The starting design was a nanobody (VHH) directed at the phage baseplate upper protein from Roseiconus lacunae.

Target sequence, possibly a single domain of the protein: MPTTTGNLNLPTHLSGDTLGAMEIAITDGDGSPIDLTGAEVTLRVKRRKEDRRSQLVIGTDDGGLAIVDAVAGLVMIQKRTIELSPGIYHSEIEVAKAGETTIANQGTWTISPDVSR

Starting nanobody: QVQLVESGGGLVQTGDSLRLSCAASGRTISDFTMGWFRQAPGKERELVAAILYPGGSTYYADFAKGRFTISRDNAKNMLYLRMSSLKPEDTAVYYCAAIENVKNLKDTGNYDYWGQGTQVTVSS

Here is the predicted structure of the unmutated complex.
Amino acid sequence: MPTTTGNLNLPTHLSGDTLGAMEIAITDGDGSPIDLTGAEVTLRVKRRKEDRRSQLVIGTDDGGLAIVDAVAGLVMIQKRTIELSPGIYHSEIEVAKAGETTIANQGTWTISPDVSR
Amino acid sequence: QVQLVESGGGLVQTGDSLRLSCAASGRTISDFTMGWFRQAPGKERELVAAILYPGGSTYYADFAKGRFTISRDNAKNMLYLRMSSLKPEDTAVYYCAAIENVKNLKDTGNYDYWGQGTQVTVSS
Repeated sequence: MPTTTGNLNLPTHLSGDTLGAMEIAITDGDGSPIDLTGAEVTLRVKRRKEDRRSQLVIGTDDGGLAIVDAVAGLVMIQKRTIELSPGIYHSEIEVAKAGETTIANQGTWTISPDVSR
Repeated sequence: QVQLVESGGGLVQTGDSLRLSCAASGRTISDFTMGWFRQAPGKERELVAAILYPGGSTYYADFAKGRFTISRDNAKNMLYLRMSSLKPEDTAVYYCAAIENVKNLKDTGNYDYWGQGTQVTVSS
């Protein structure tokens, strides 16, 4: 069953720059934490919401995300270089738990050009 | 197999600084997510700070931010926790822990290797 989806508010980032490690609270649409006990978590970044292809996929399976506090819904995006071309992307957090996958959070992510390069 | 041995604990006063060390043997710690945990009497073991593998990102619990610093020396195979502005509520046994493929940073059951702990006592 679909649940209320929370907002994902990633700060604007320069294309080609390193994203420092960042904590993200995964909440439902009411702001209540989502319990991640036993869950796999995946961040997907797409050109458009409807696209099946993602331009960036990182998760707990590949070490790009780490669950910091499962009951509190806290994850960390580990430090990485962001090589996405400039643009406004759709971003979403998928939570896979007990054989079901839901989009728990979603929003946009602005990648700006690095004009000094 | 990795063996971890903590040292540097002791009795200190409120406001003091203390540096904990964790000596690792068997394998290089650069291949692990390394963490410091603490356990006060009657409480569950809780994560204090971690250095994540890969990438070396650091994490600090809220109570540690601005006061504690986790670091490592890969050449000496040592993990450190520098604690400053110590308070009586920091009194606990401090443990060094390691895991190759962390999934849930705060879940003690995810860590494969543990030291025996070192006591830190902070008097008022």

All structures and outcomes here came from computational prediction, and none was confirmed by experiment. Residues are numbered sequentially along each chain, not by an antibody scheme.

The nanobody sat on the target through two loops. In CDR3, Lys103 and Leu105 made backbone hydrogen bonds with target Ile67, while Asn104 rested against that residue. Leu105 and Lys106 lay against target Val68, and Lys103 and Lys106 formed salt bridges with target Glu40 and Asp69, respectively. In CDR2, Leu52 touched target Met76 and Gln78, Tyr59 covered target Val68 and Met76, and Ser57 hydrogen-bonded to the backbone of target Lys79.

## Variant 1: L52F

L52F left predicted binding about the same. Phenylalanine kept leucine's contacts with target Met76 and Gln78 and also reached Ala66. There seemed to be room for a ring but little reward for it, and the starting design remained the baseline.

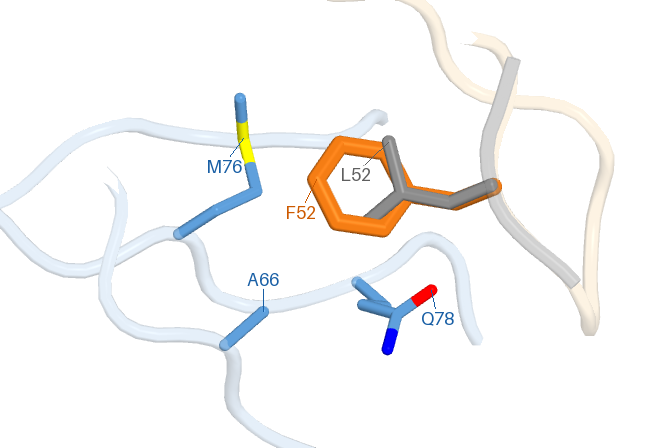
L52F beside target Ala66, Met76 and Gln78, with the old side chain gray, the new one orange and target residues blue. The close-ups each come from a single predicted structure, whose polar contacts are dashed; the discussion ignores those that don't recur across predictions.

## Variant 2: K106Y

K106Y made the nanobody less likely to bind, by the model. Lysine had lain along target Val68 and paired with Asp69, whereas the tyrosine variant could not be placed reliably. A rigid ring may have fitted poorly where a flexible chain had been.

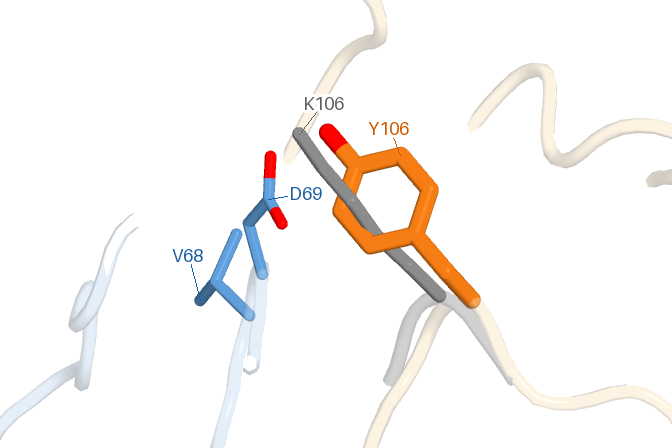
K106Y with target Val68 and Asp69.

## Variant 3: K106E

With K106E, a weaker binder was expected. Glutamate put a negative charge where lysine had paired with target Asp69. Repulsion was a plausible cause, though the modelled complex was too uncertain to show it.

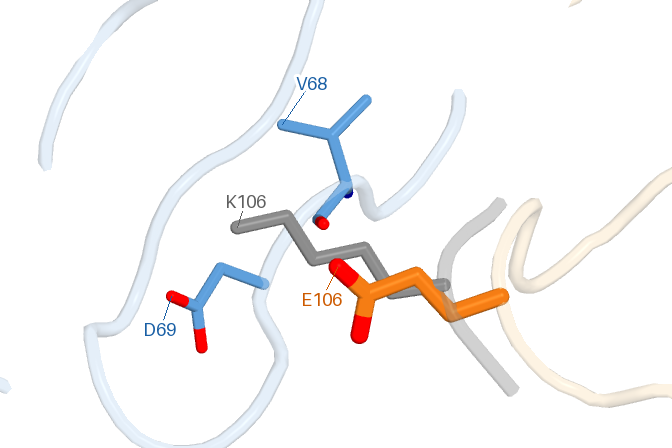
K106E shown with target Val68 and Asp69.

## Variant 4: K106L

The K106L variant was about as likely to bind as the baseline, by the model, and was not kept. Leucine still touched target Val68 and Asp69 and added a backbone hydrogen bond with Val68. These may have offset the loss of both the salt bridge and the bond from binder Lys103 to target Ile67.

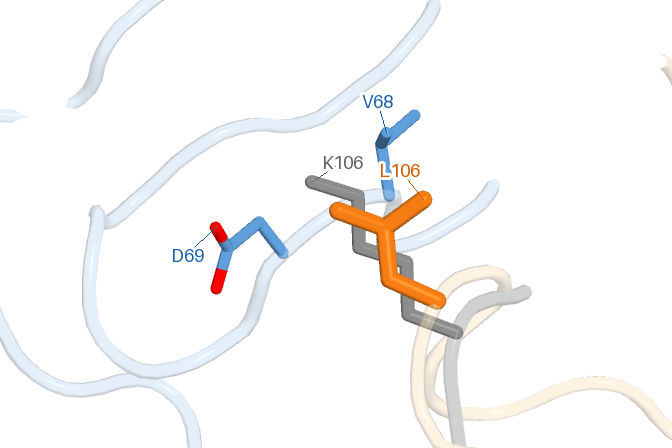
K106L next to target Val68 and Asp69.

## Variant 5: S57N

S57N made no clear difference to expected binding. Asparagine gave up serine's hydrogen bond to target Lys79 and leaned on Ala21, while the backbone of binder Tyr53 gained a bond to target Gln78. The exchange appeared even, and serine stayed.

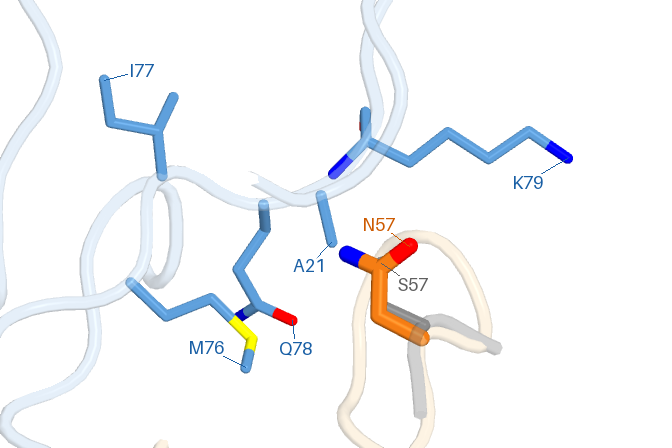
S57N among target Ala21, Met76, Ile77, Gln78 and Lys79.

## Variant 6: Y59S

Predicted binding held steady with Y59S, which was not adopted. Tyrosine had covered target Val68 and Met76, while serine only grazed those residues and Glu23. The ring apparently contributed less than its contacts suggested.

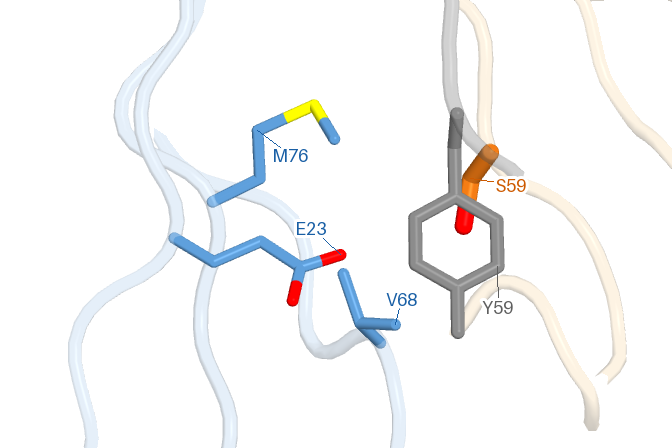
Y59S with target Glu23, Val68 and Met76.

## Variant 7: N104D

N104D was expected to give neither a stronger nor a weaker binder. Aspartate kept the contact with target Ile67 and added Ala70, and backbone hydrogen bonds appeared from binder Pro54 to target Gln78 and from binder Lys106 to target Val68. The extra contacts brought no evident benefit, so the baseline stood.

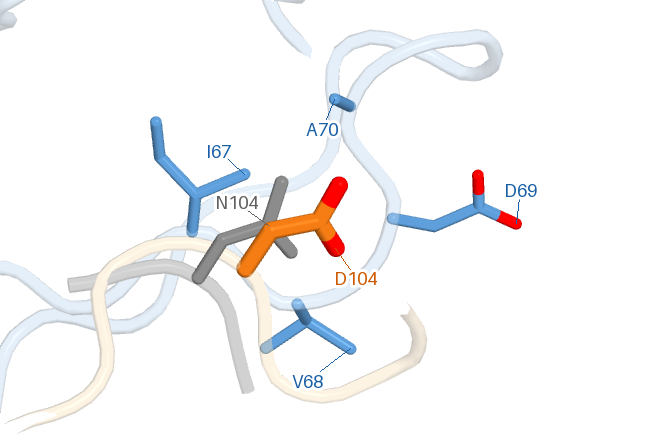
N104D alongside target Ile67, Val68, Asp69 and Ala70.

## Variant 8: T58R

The modelled likelihood of binding hardly moved with T58R. Threonine and arginine each merely brushed target Met76, so the added charge seemed to find no partner. Threonine was retained.

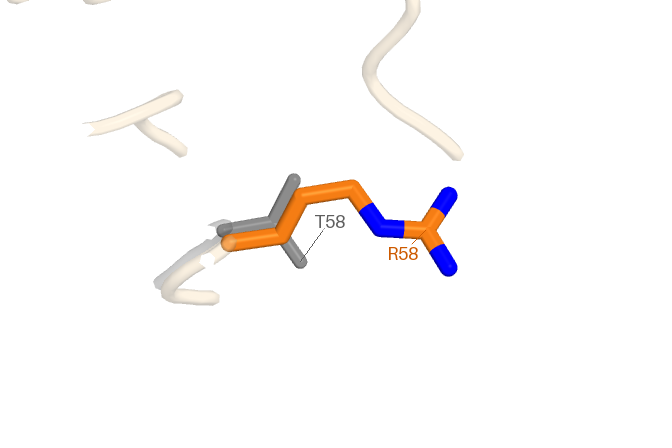
T58R, with no target residue near enough to draw.

## Variant 9: L105W

L105W was expected to be a far weaker binder. Leucine had rested on target Val68 with its backbone bonded to Ile67, and with tryptophan no dependable binding arrangement emerged. The bulky indole may have kept the two backbones from meeting.

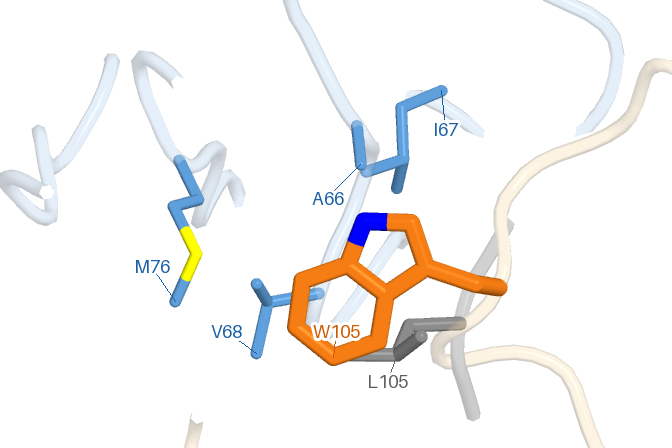
L105W laid onto the earlier design's pose, with target Ala66, Ile67, Val68 and Met76.

## Variant 10: G55P

G55P left the prediction essentially unchanged and was set aside. Neither glycine nor proline held a lasting contact with the target. In CDR3, a backbone bond from binder Lys106 to target Val68 replaced the one from binder Lys103 to target Ile67.

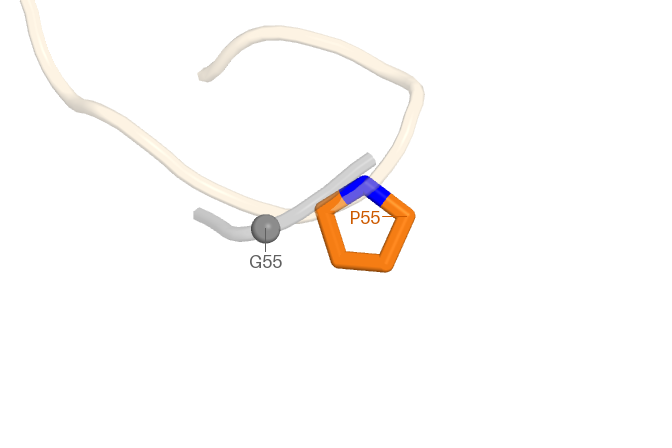
G55P, with no target residue within drawing range.

## Variant 11: I99T

I99T made the nanobody more likely to bind, by the model, and became the baseline. Neither residue at this CDR3 position touched the target steadily, but contacts shifted elsewhere. Binder Asn104 moved from target Ile67 to Ala70, hydrogen-bonding to its backbone, and binder Pro54 gained a backbone bond to target Gln78. Binder Lys103 lost its bond with target Ile67. The smaller, more polar threonine may have let the loop settle differently, although the contacts did not establish a cause.

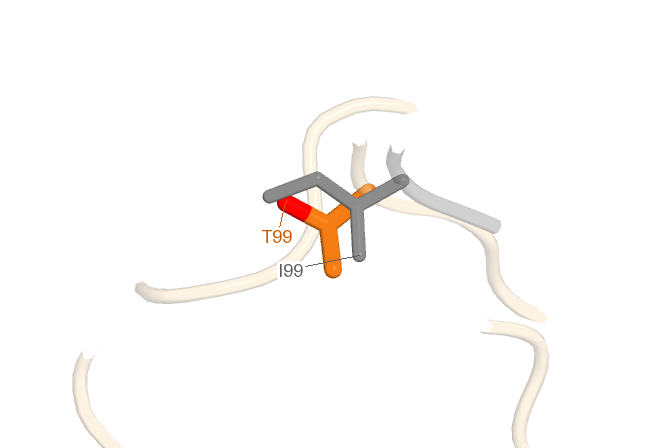
I99T, with no target residue close enough to appear.

## Variant 12: K106M

Added to the I99T baseline, K106M lowered the modelled likelihood of binding. Methionine still lay against target Val68 and Asp69 but lacked the salt bridge and the backbone bond to Val68 that lysine now made. Binder Lys103 and Asn104 regained their contacts with target Ile67, and Lys103 reached target Thr60. CDR2, however, lost hydrogen bonds to target Gln78 and Lys79 and a contact with Glu23. Since leucine had been tolerated on the earlier baseline, these wider losses may have mattered alongside the charge.

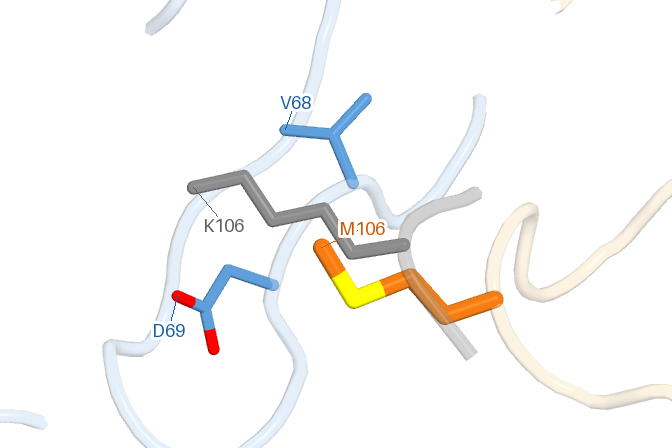
K106M beside target Val68 and Asp69.

## Variant 13: N104K

N104K left the design far less likely to bind, by the model. Asparagine had nestled against target Ala70 and bonded to its backbone, while the lysine variant had no trustworthy placement. Given the earlier tolerance of aspartate, the site probably suited a short polar group better than a long, positive one.

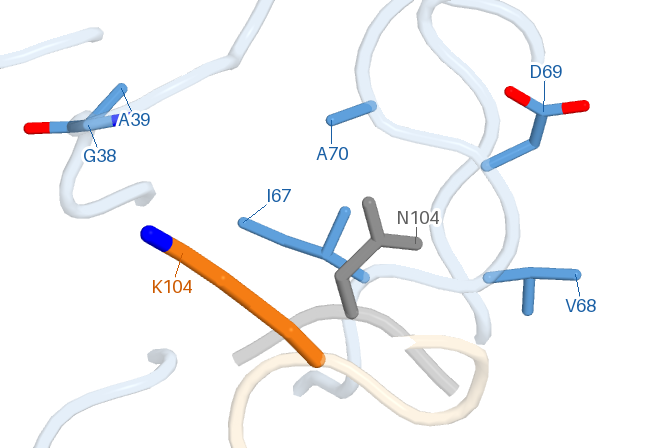
N104K with target Gly38, Ala39, Ile67, Val68, Asp69 and Ala70.

## Variant 14: L105F

A much weaker binder was expected from L105F. Leucine's backbone bond with target Ile67 and its fit against Val68 gave way to an uncertain complex. Together with the tryptophan result, this suggested that the site could not accommodate an aromatic ring.

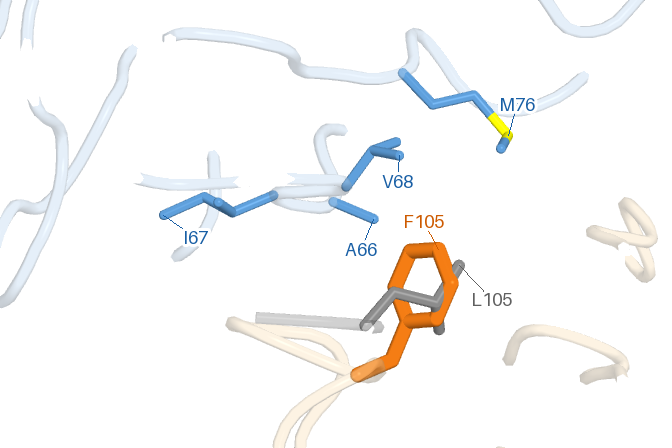
L105F with target Ala66, Ile67, Val68 and Met76.

## Variant 15: G55A

G55A was expected to be a stronger binder and joined I99T in the baseline. Glycine had only skimmed target Gln78, whereas alanine pressed against it and hydrogen-bonded to it through the backbone. Binder Tyr53 also bonded to target Gln78, binder Tyr59 met target Met76, and binder Val102 paired backbones with target Ile67. Binder Leu52 lost its contact with target Met76, and binder Pro54 its bond to target Gln78. A methyl group may have added packing while preserving the backbone NH that proline, neutral on the earlier baseline, lacked.

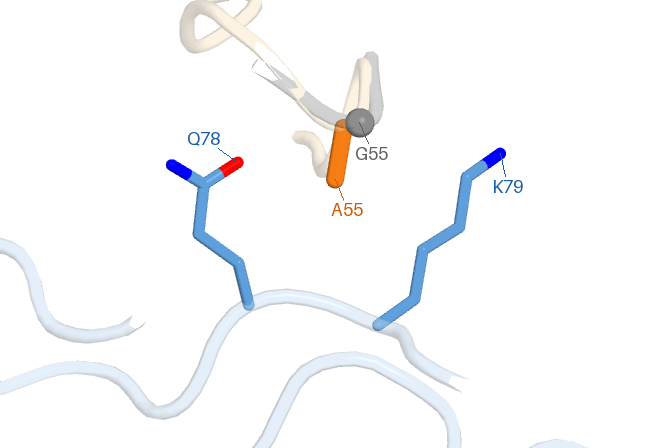
G55A near target Gln78 and Lys79.

## Variant 16: Y53W

With Y53W the design became more likely to bind, by the model, and the mutation was kept. Tyrosine had offered only a backbone hydrogen bond to target Gln78. Tryptophan preserved it and also lay against target Asp62 and Gly63. Glycine leaves the main chain exposed, which may have given the broad indole a flat surface to rest on.

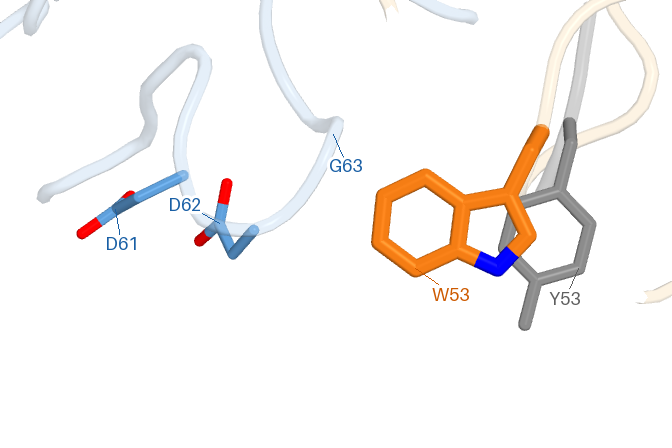
Y53W beside target Asp61, Asp62 and Gly63.

## The final design

The best design was I99T+G55A+Y53W, which had a confidently predicted interface and was expected to be a far stronger binder than the start.

Final nanobody: QVQLVESGGGLVQTGDSLRLSCAASGRTISDFTMGWFRQAPGKERELVAAILWPAGSTYYADFAKGRFTISRDNAKNMLYLRMSSLKPEDTAVYYCAATENVKNLKDTGNYDYWGQGTQVTVSS

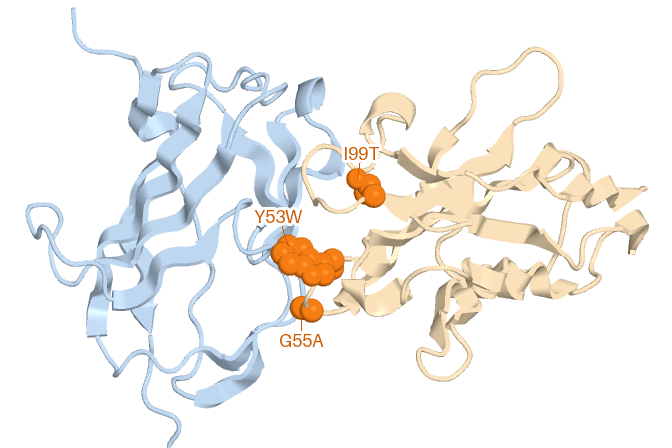
The whole final complex, with the target pale blue, the binder pale orange and the side chains changed by I99T+G55A+Y53W as orange spheres.

## What the target wants

The predictions favored a CDR3 that ran backbone to backbone along target Ile67 and Val68, through binder Val102, Asn104, Leu105 and Lys106. Binder Lys103 and Lys106 flanked this stretch with salt bridges to target Glu40 and Asp69. The preferred binder side chains were a short polar one at 104, leucine at 105 and lysine at 106, though leucine matched lysine there in the starting design. Threonine was favored over isoleucine at 99, away from direct contact.

In CDR2, the predictions favored tryptophan at 53 against target Asp62 and Gly63, and alanine at 55 against target Gln78. Binder Leu52, Ser57 and Tyr59 also lined the interface, but the single substitution tried at each, like that at Thr58, made little difference.

By the model, the changes most worth avoiding in the binder were aromatic rings at 105 and lysine at 104, followed by tyrosine, glutamate or methionine at 106.